Interviewer: The target is an adenylate cyclase from Bacteroidota, with this sequence: MNILPSQTARELKKYGTAKTRRYELVTILFSDFVNFTQAAEKLSPENLVKCIDEYFRAFDEIIIKNKIEKIKTIGDAYMAAGGVPVANTTNPVDVINAGLEILEHVKKQNNPLFNLRIGVHSGPVVAGIVGIKKFAYDIWGDAVNIASRMESSGESGRLNISGYTYELVKDHFTCFFRGKIKAKNKGIIDMYFVDEEKSIDI

The starting minibinder is: MSFREQFSELMQELAEITDEMGATELEMEIKISGNYMAINLPMEIETDGETTYREVYVQVPIEEFGDDLELAALGAMRKLIEKLRQ

This is the structural model for those sequences.
């Protein structure tokens, strides 16, 4: 349930404020289940929701552990970000760590109906509260669109990141170039798959 | 579309416009001021190594939206975006 119109209306009228700010460096994660339509055809609506909720609860724990913030869920899509609401410089690494842990969790469940794809990008966003009650936090900007494109251009079981995120994390993770996409406001963007944290040993 | 979806679309547009303007910091505030829905948008804008301050203010009468605060908020957002594009 996204909104309580009459309650929201009363709160905005009474308190009169909702604040939104720009953040220069935020790292955004999108995940989506590949073949969600097939899972919806095979499961009752009740069992589908129960399965998704179980995954999302596990994801909630993983992102908290890695000090990043849940932004929202959109059907079977999960969205999180590092560097909001408190700015920091660790968020590119934090989000990659969270993404790899999420993929490992899904892999361990070994359920062929629920395969996950993750996309990550880092850039500036505008972020704040939607509505008068300060109940929903959201983020906006070209970086959000690019992160979504990294997810949709990715592959099942893989963590796909933009070249910009790659440049921020390349000393911490083994990454493999996998192609390019054209982005509306950024021209051509490189994409990399992230496999795992770099070992100190060879 | 829901209020949340419409608001997010306008916020996405705002984020894109302010990026094009060179905004490095901003803080948008939406509030009710008497019978008006108001938005204040102070910004720091960096152009050619210079930082300048700009503040944009808009308001709309809530009654023009049937006393619907969400419709008034969307109206104020559209007016803000229109003013930024000038």
């Amino acid at each position: 349930m996204n909104i309580l119109p009459s309650q929201t209306a009363r709160e905005l009228k009474k308190y009169g404020t909702a604040k939104t700010r720009r953040y220069e460096l935020v790292t955004i994660l999108f995940s989506d289940f590949v073949n969600f339509t097939q899972a919806a055809e095979k499961l009752s609506p009740e069992n589908l929701v129960k399965c998704i909720d179980e995954y999302f609860r596990a994801f909630d724990e993983i992102i908290i552990k890695n000090k990043i913030e849940k932004i929202k869920t959109i059907g079977d899509a999960y969205m999180a970000a590092g560097g909001v609401p408190v700015a920091n410089t660790t968020n590119p690494v934090d989000v990659i760590n969270a993404g790899l842990e999420i993929l490992e969790h899904v892999k361990k469940q070994n359920n062929p109906l629920f395969n996950l794809r993750i996309g990550v990008h880092s850039g500036p966003v505008v972020a704040g509260i939607v509505g008068i009650k300060k109940f929903a936090y959201d983020i906006w900007g070209d970086a959000v669109n690019i992160a979504s494109r990294m997810e949709s251009s990715g592959e099942s079981g893989r963590l796909n990141i933009s070249g910009y995120t790659y440049e921020l994390v390349k000393d911490h993770f083994t990454c493999f170039f996998r192609g390019k996409i054209k982005a509306k406001n950024k021209g051509i963007i490189d994409m990399y798959f992230v496999d795992e944290e770099k070992s100190i040993d060879i | 579309m829901s209020f949340r979806e419409q608001f997010s679309e306008l916020m996405q547009e705002l984020a894109e416009i302010t990026d094009e303007m060179g905004a490095t910091e901003l803080e948008m505030e939406i509030k009710i001021s008497g019978n008006y829905m108001a938005i204040n948008l102070p910004m720091e804008i960096e152009t050619d190594g210079e930082t300048t301050y700009r503040e944009v203010y808009v308001q709309v009468p809530i009654e023009e939206f049937g006393d619907d605060l969400e419709l008034a908020a969307l109206g104020a957002m559209r007016k803000l975006i229109e003013k930024l594009r000038q």

Designer: The structures and binding effects discussed here may be plausible, but all are computed, not measured.

Interviewer: The first mutant combines F7->W, Q12->L and A15->T in the binder's first helix with E70->W in its second. What happens?

Designer: Predicted affinity falls sharply. Originally, binder F7 rests against target V130, A15 meets target V126 and W140, and Q12 hydrogen-bonds to the backbone of target G141, while E70 has no lasting contact. Leucine cannot make that side-chain bond, but the mutant cannot be placed reliably on the target, and no single mutation can be blamed.

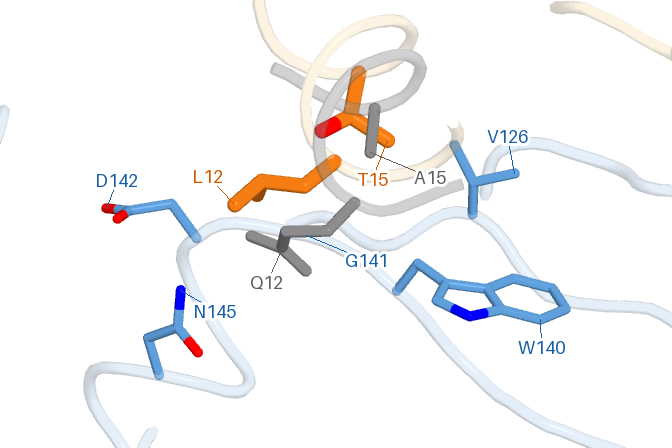
A15->T and Q12->L, with old side chains gray, new ones orange, and target residues including V126, W140 and G141 blue. In every panel, a dashed line is a polar contact in that particular model; the text follows the consensus of the predictions, so the two can differ.

Interviewer: What about L69->E alone, in the second helix?

Designer: The modelled interaction gets much stronger, making this the best design so far. The leucine has no consistent partner, and the glutamate only grazes target I132. Elsewhere, binder R4, F7 and I30 gain contacts with target V130, G131 and I132, respectively. A negative charge may suit the target's nearby lysines, though no salt bridge appears to confirm that.

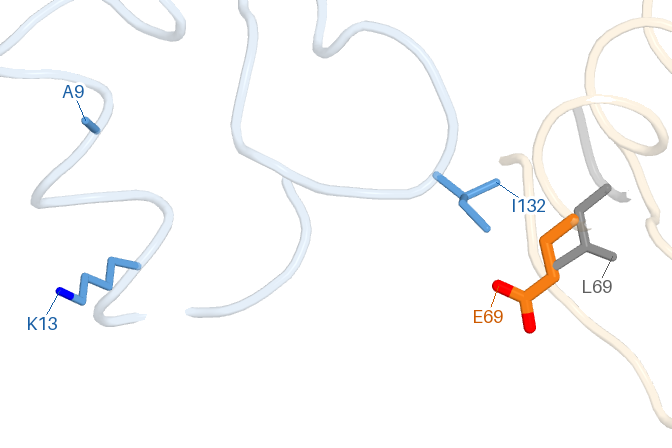
L69->E, shown with target A9, K13 and I132.

Interviewer: Keeping E69, what comes of R4->K, S8->H and M11->A in the first helix, plus T24->I in the first strand?

Designer: Predicted affinity falls a long way. Beforehand, binder R4 lies against target V130, M11 covers target W140, S8 skims that same patch, and the backbone of T24 bonds to target R22. Afterwards there is no dependable arrangement to inspect, so the cause could be any of these mutations or their combination.

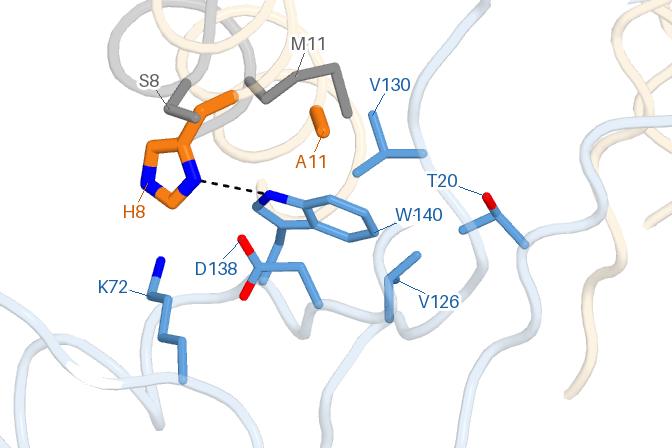
S8->H and M11->A, with target residues including V130, D138 and W140.

Interviewer: Back in the second helix, how does E69->M compare?

Designer: It makes the modelled interaction far weaker. Methionine brushes target I132 just as glutamate does. However, binder F7 loses target G131, and binder I30 and M37 lose I132, despite new hydrogen bonds elsewhere. Position 69 may influence how the binder settles against this target loop.

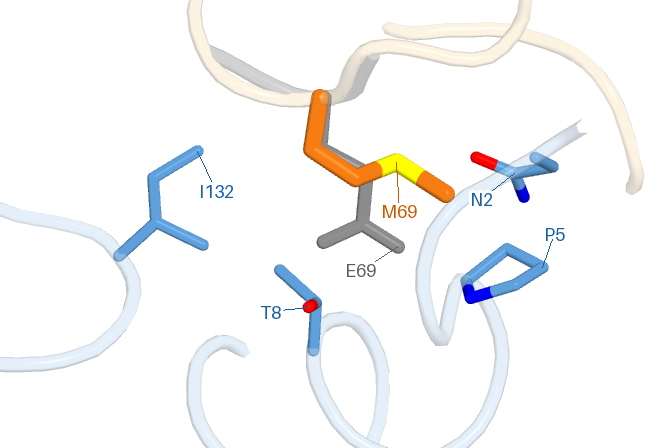
E69->M, with the old binder laid onto the new pose, beside target N2, P5, T8 and I132.

Interviewer: And an aromatic ring there, E69->F?

Designer: Predicted affinity again falls steeply. The ring makes only glancing contact with target I132, and the same loop contacts disappear. Leucine, methionine and phenylalanine all trail glutamate, which suggests that hydrophobic bulk is a poor fit here.

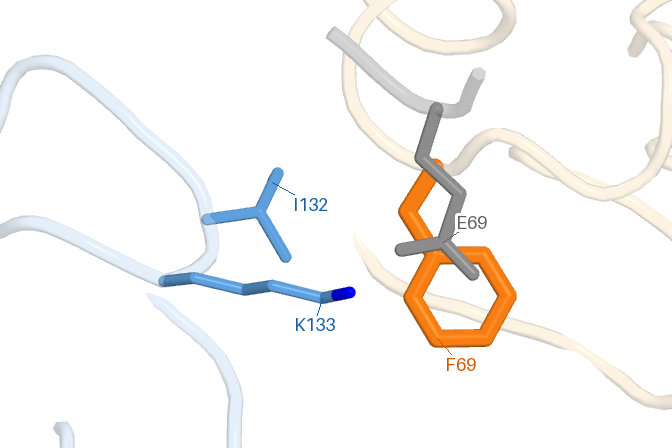
E69->F beside target I132 and K133.

Interviewer: What does Q12->F do in the first helix?

Designer: The modelled interaction gets much weaker. Phenylalanine lies against target W140 and V144 but cannot supply glutamine's hydrogen bond to the backbone of target G141. Binder T24 and L26 also lose their backbone bonds to target R22. The added nonpolar contact apparently fails to repay those losses.

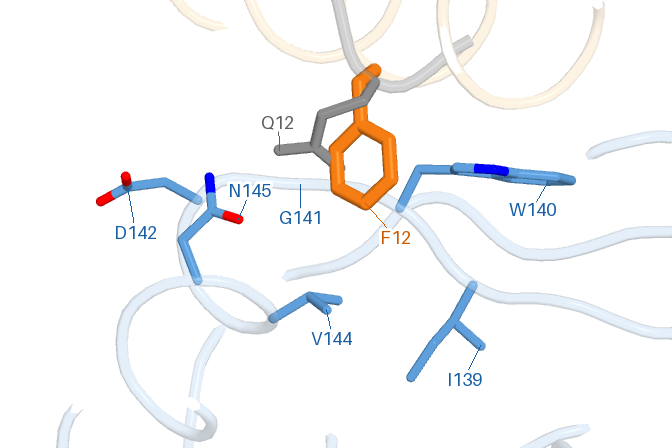
Q12->F among target residues including W140, G141 and V144.

Interviewer: Suppose A23->T, in the loop before the first strand, comes with L26->M and I30->V in that strand, and E69->R.

Designer: There is a large fall in predicted affinity. Binder positions 23 and 26 keep their backbone bonds to target R22, but M26 retains only target V126 of leucine's packing partners, giving up R21 and R22. The smaller V30 loses target I132, and R69 has no persistent contact. Reversing the charge at 69 may hurt, though this mutant does not isolate it.

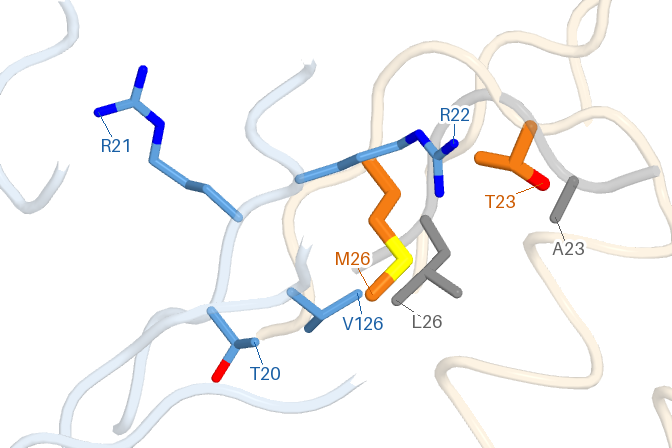
L26->M and A23->T, with target T20, R21, R22 and V126.

Interviewer: How about E16->D, in the first helix?

Designer: Predicted affinity stays about level, and the mutation is not carried forward. The glutamate grazes target N145, whereas the shorter aspartate grazes target D142, and binder I32 picks up target I132. Keeping the charge at such a peripheral position seems to disturb little.

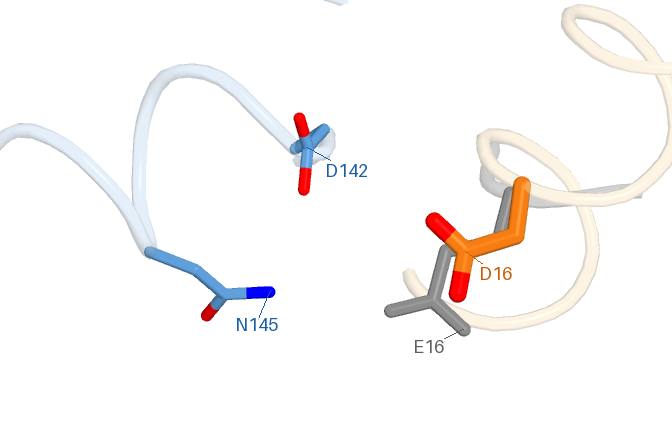
E16->D near target D142 and N145.

Interviewer: Take F3->Y and F7->Y in the first helix, L26->P in the first strand and M37->H in the second strand. What is the result?

Designer: The modelled interaction becomes far weaker, with no trustworthy placement of the binder. In the best design so far, F3, F7 and M37 cover target V130 through I132, and L26 pairs backbone to backbone with target R22. Proline lacks an amide hydrogen and tends to disrupt strand pairing, so it is a reasonable suspect, though unproven.

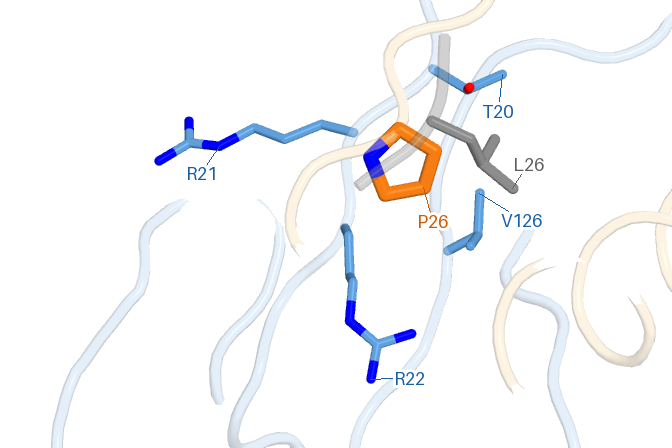
L26->P opposite target T20, R21, R22 and V126.

Interviewer: What follows from T24->E by itself?

Designer: Predicted affinity falls heavily. The threonine's backbone bonds to target R22, while the glutamate only brushes R22 and the target's own E24. Binder L26 also loses its backbone bond to R22 and its contact with target V126. An acid near an arginine looks attractive, but the neighbouring target acid may repel it, and threonine generally suits a strand better.

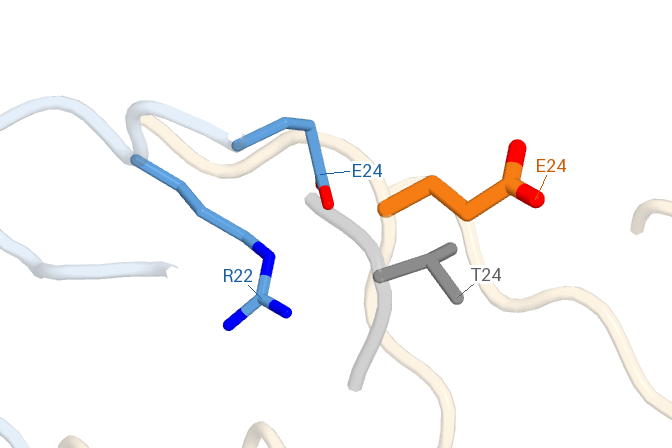
Binder T24->E beside target R22 and E24.

Interviewer: How does the binder fare with F7->I and M11->F in the first helix, and L26->E and M28->Q in the first strand?

Designer: Its modelled interaction is much weaker, and its position becomes uncertain. Previously, binder F7 meets target V130 and G131, M11 meets W140, and L26 and M28 lie along target T20 through R22. Reshaping the helix face while making the strand more polar could spoil that packing, but the effects cannot be separated.

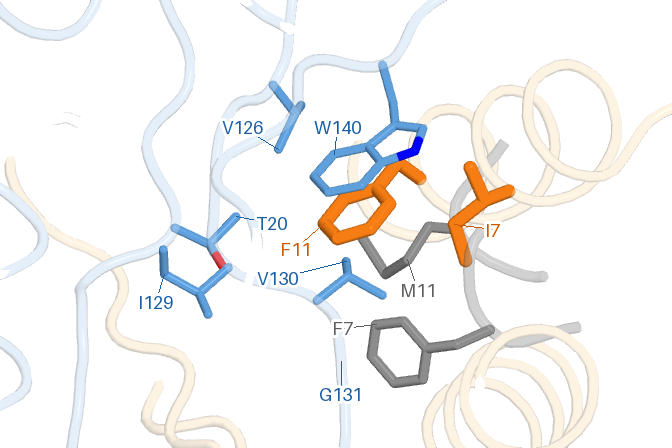
M11->F and F7->I, with target residues including V130, G131 and W140.

Interviewer: What happens with Q12->H?

Designer: Predicted affinity falls markedly. Histidine keeps the hydrogen bond to target G141 and adds contacts with target W140 and V144, yet the binder shifts. Its F3, R4 and F7 lose contacts at target V130 and G131, and its E16 approaches the like-charged target D142. Together with phenylalanine, this suggests that glutamine's slim, flexible shape matters as well as its bond.

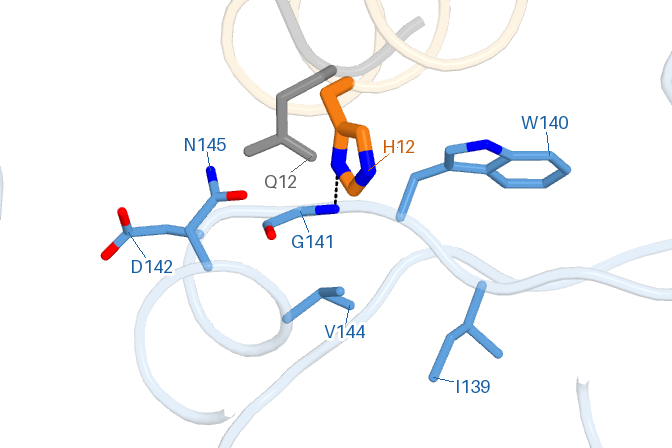
Q12->H among target residues including W140, G141, D142 and V144.

Interviewer: And F3->M, S8->Q and Q12->E in the first helix, with E27->L in the first strand?

Designer: The modelled interaction gets far weaker, leaving no credible docked arrangement. Binder F3 formerly meets target G131, and S8 skims target W140. Leucine cannot keep E27's salt bridge to target R21, and a charged glutamate cannot donate Q12's hydrogen bond to target G141. Either loss might contribute.

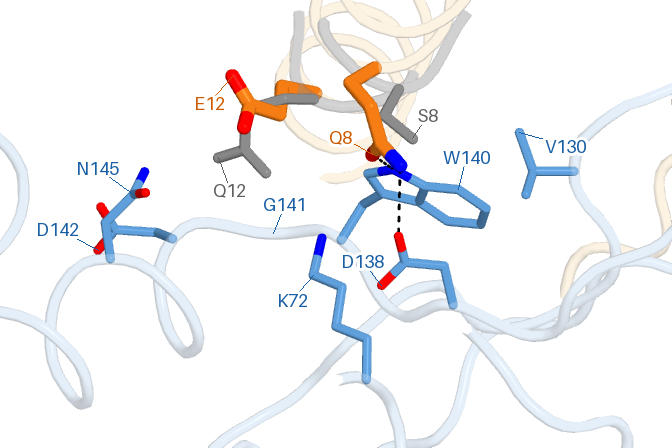
S8->Q and Q12->E, with target residues including D138, W140, G141 and D142.

Interviewer: What is the effect of A15->V alone?

Designer: Predicted affinity is essentially unchanged, so alanine stays. Valine meets the same target residues, V126 and W140. The binder shifts, trading contacts at target V130 and G131 for others, including hydrogen bonds from its R4 to the backbone of target I132 and K134. These changes may roughly cancel.

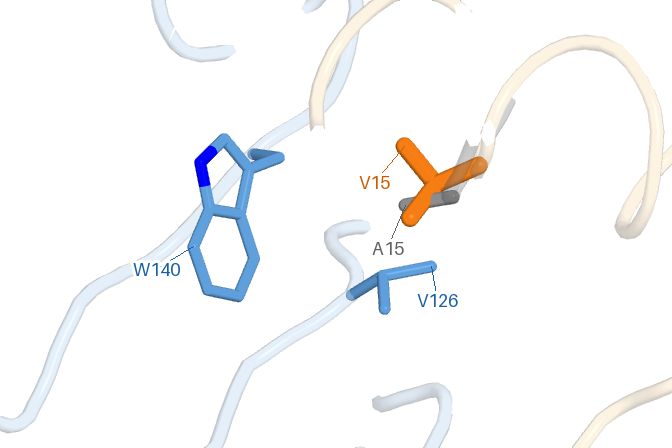
A15->V, with the old binder laid onto the new pose, beside target V126 and W140.

Interviewer: Consider a mutant confined to the strands: T24->E, E27->W, I30->Y and M37->V.

Designer: It gives a much weaker modelled interaction. Binder Y30 keeps contact with target I132 and bonds to the backbone of target G131, and binder E29 gains a salt bridge to target K19. However, binder positions 24, 27 and 37 lose their hold on target R22, R21 and I132, respectively. T24->E is damaging alone, so it plausibly contributes here.

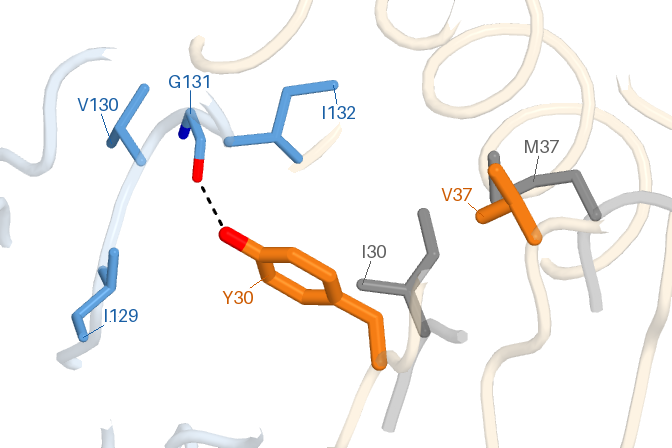
I30->Y and M37->V, with target I129, V130, G131 and I132.

Interviewer: What about T24->W, E27->I, M28->L and I32->L, all in the first strand?

Designer: Predicted affinity falls greatly, and no reliable complex emerges. Before the mutations, binder T24, E27 and M28 engage target R22, R21 and T20, respectively, while I32 has no regular partner. Removing the salt bridge and crowding the strand's start are possible explanations, but there are no new contacts to judge by.

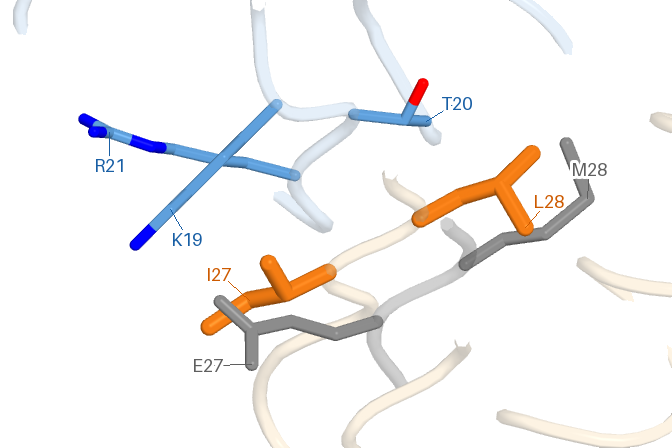
E27->I and M28->L opposite target K19, T20 and R21.

Interviewer: And F7->Y and M11->A in the first helix, I30->R in the first strand and Y57->D in the third?

Designer: Predicted affinity rises, and this becomes the best design so far. Binder R30 exchanges isoleucine's contact with target I132 for a hydrogen bond to the backbone of target G131, and its own backbone pairs with target A18. Binder E29 and K31 now meet target T17, although M37 loses I132. Y7 keeps target V130 but not G131, A11 still reaches target W140, and position 57 stays out of steady contact.

Better anchoring of the strand may explain the gain, but no mutation earns individual credit. F7->Y and M11->A also occur in earlier, poorly ranked mutants, so a losing combination does not condemn each member.

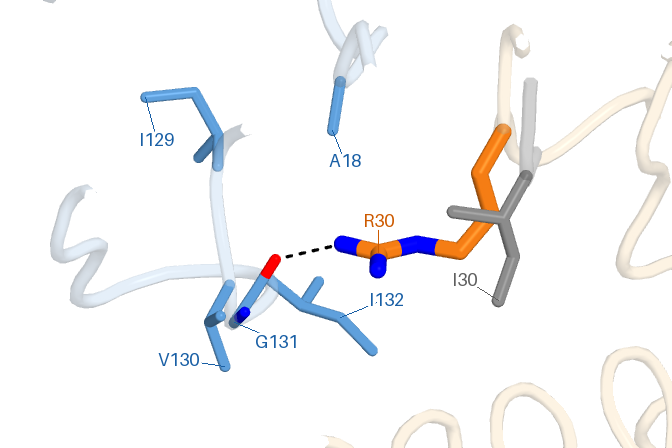
I30->R, with target residues including A18, G131 and I132.

Interviewer: Which design is best overall?

Designer: That one, carrying F7->Y, M11->A, I30->R, Y57->D and L69->E. Its modelled interaction is far stronger than the starting design's, and its interface is predicted with confidence. Its sequence is: MSFREQYSELAQELAEITDEMGATELEMERKISGNYMAINLPMEIETDGETTYREVDVQVPIEEFGDDEELAALGAMRKLIEKLRQ

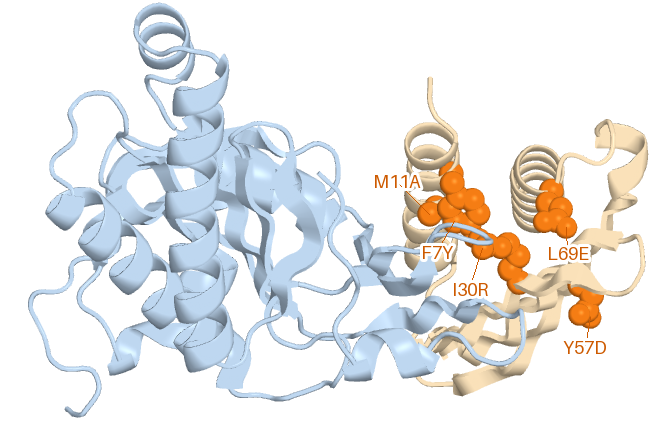
The whole final complex, with the target pale blue, the binder pale orange and side chains that differ from the start as orange spheres.

Interviewer: So what does this target want from a binder?

Designer: The predictions favor a strand running along target T17 through R22, paired through the backbones of binder L26, M28 and R30. The preferred design has threonine at 24, nonpolar side chains at 26 and 28, and an arginine at 30 that reaches target G131. Its acids D19 and E27 form salt bridges with target R22 and R21.

Alongside, a helix covers target V126, V130, G131 and W140, with aromatics at binder positions 3 and 7, arginine at 4 and small residues at 8, 11 and 15. Glutamine is favored at 12 for bonding to target G141. Glutamate at binder position 69 brings the clearest single predicted gain, despite scant direct contact.

The predictions argue against hydrophobic residues at 69, rings at 12 and glutamate at 24. Less certainly, because the evidence comes from combined mutations, they also argue against putting proline in the pairing strand or giving up the acid at 27.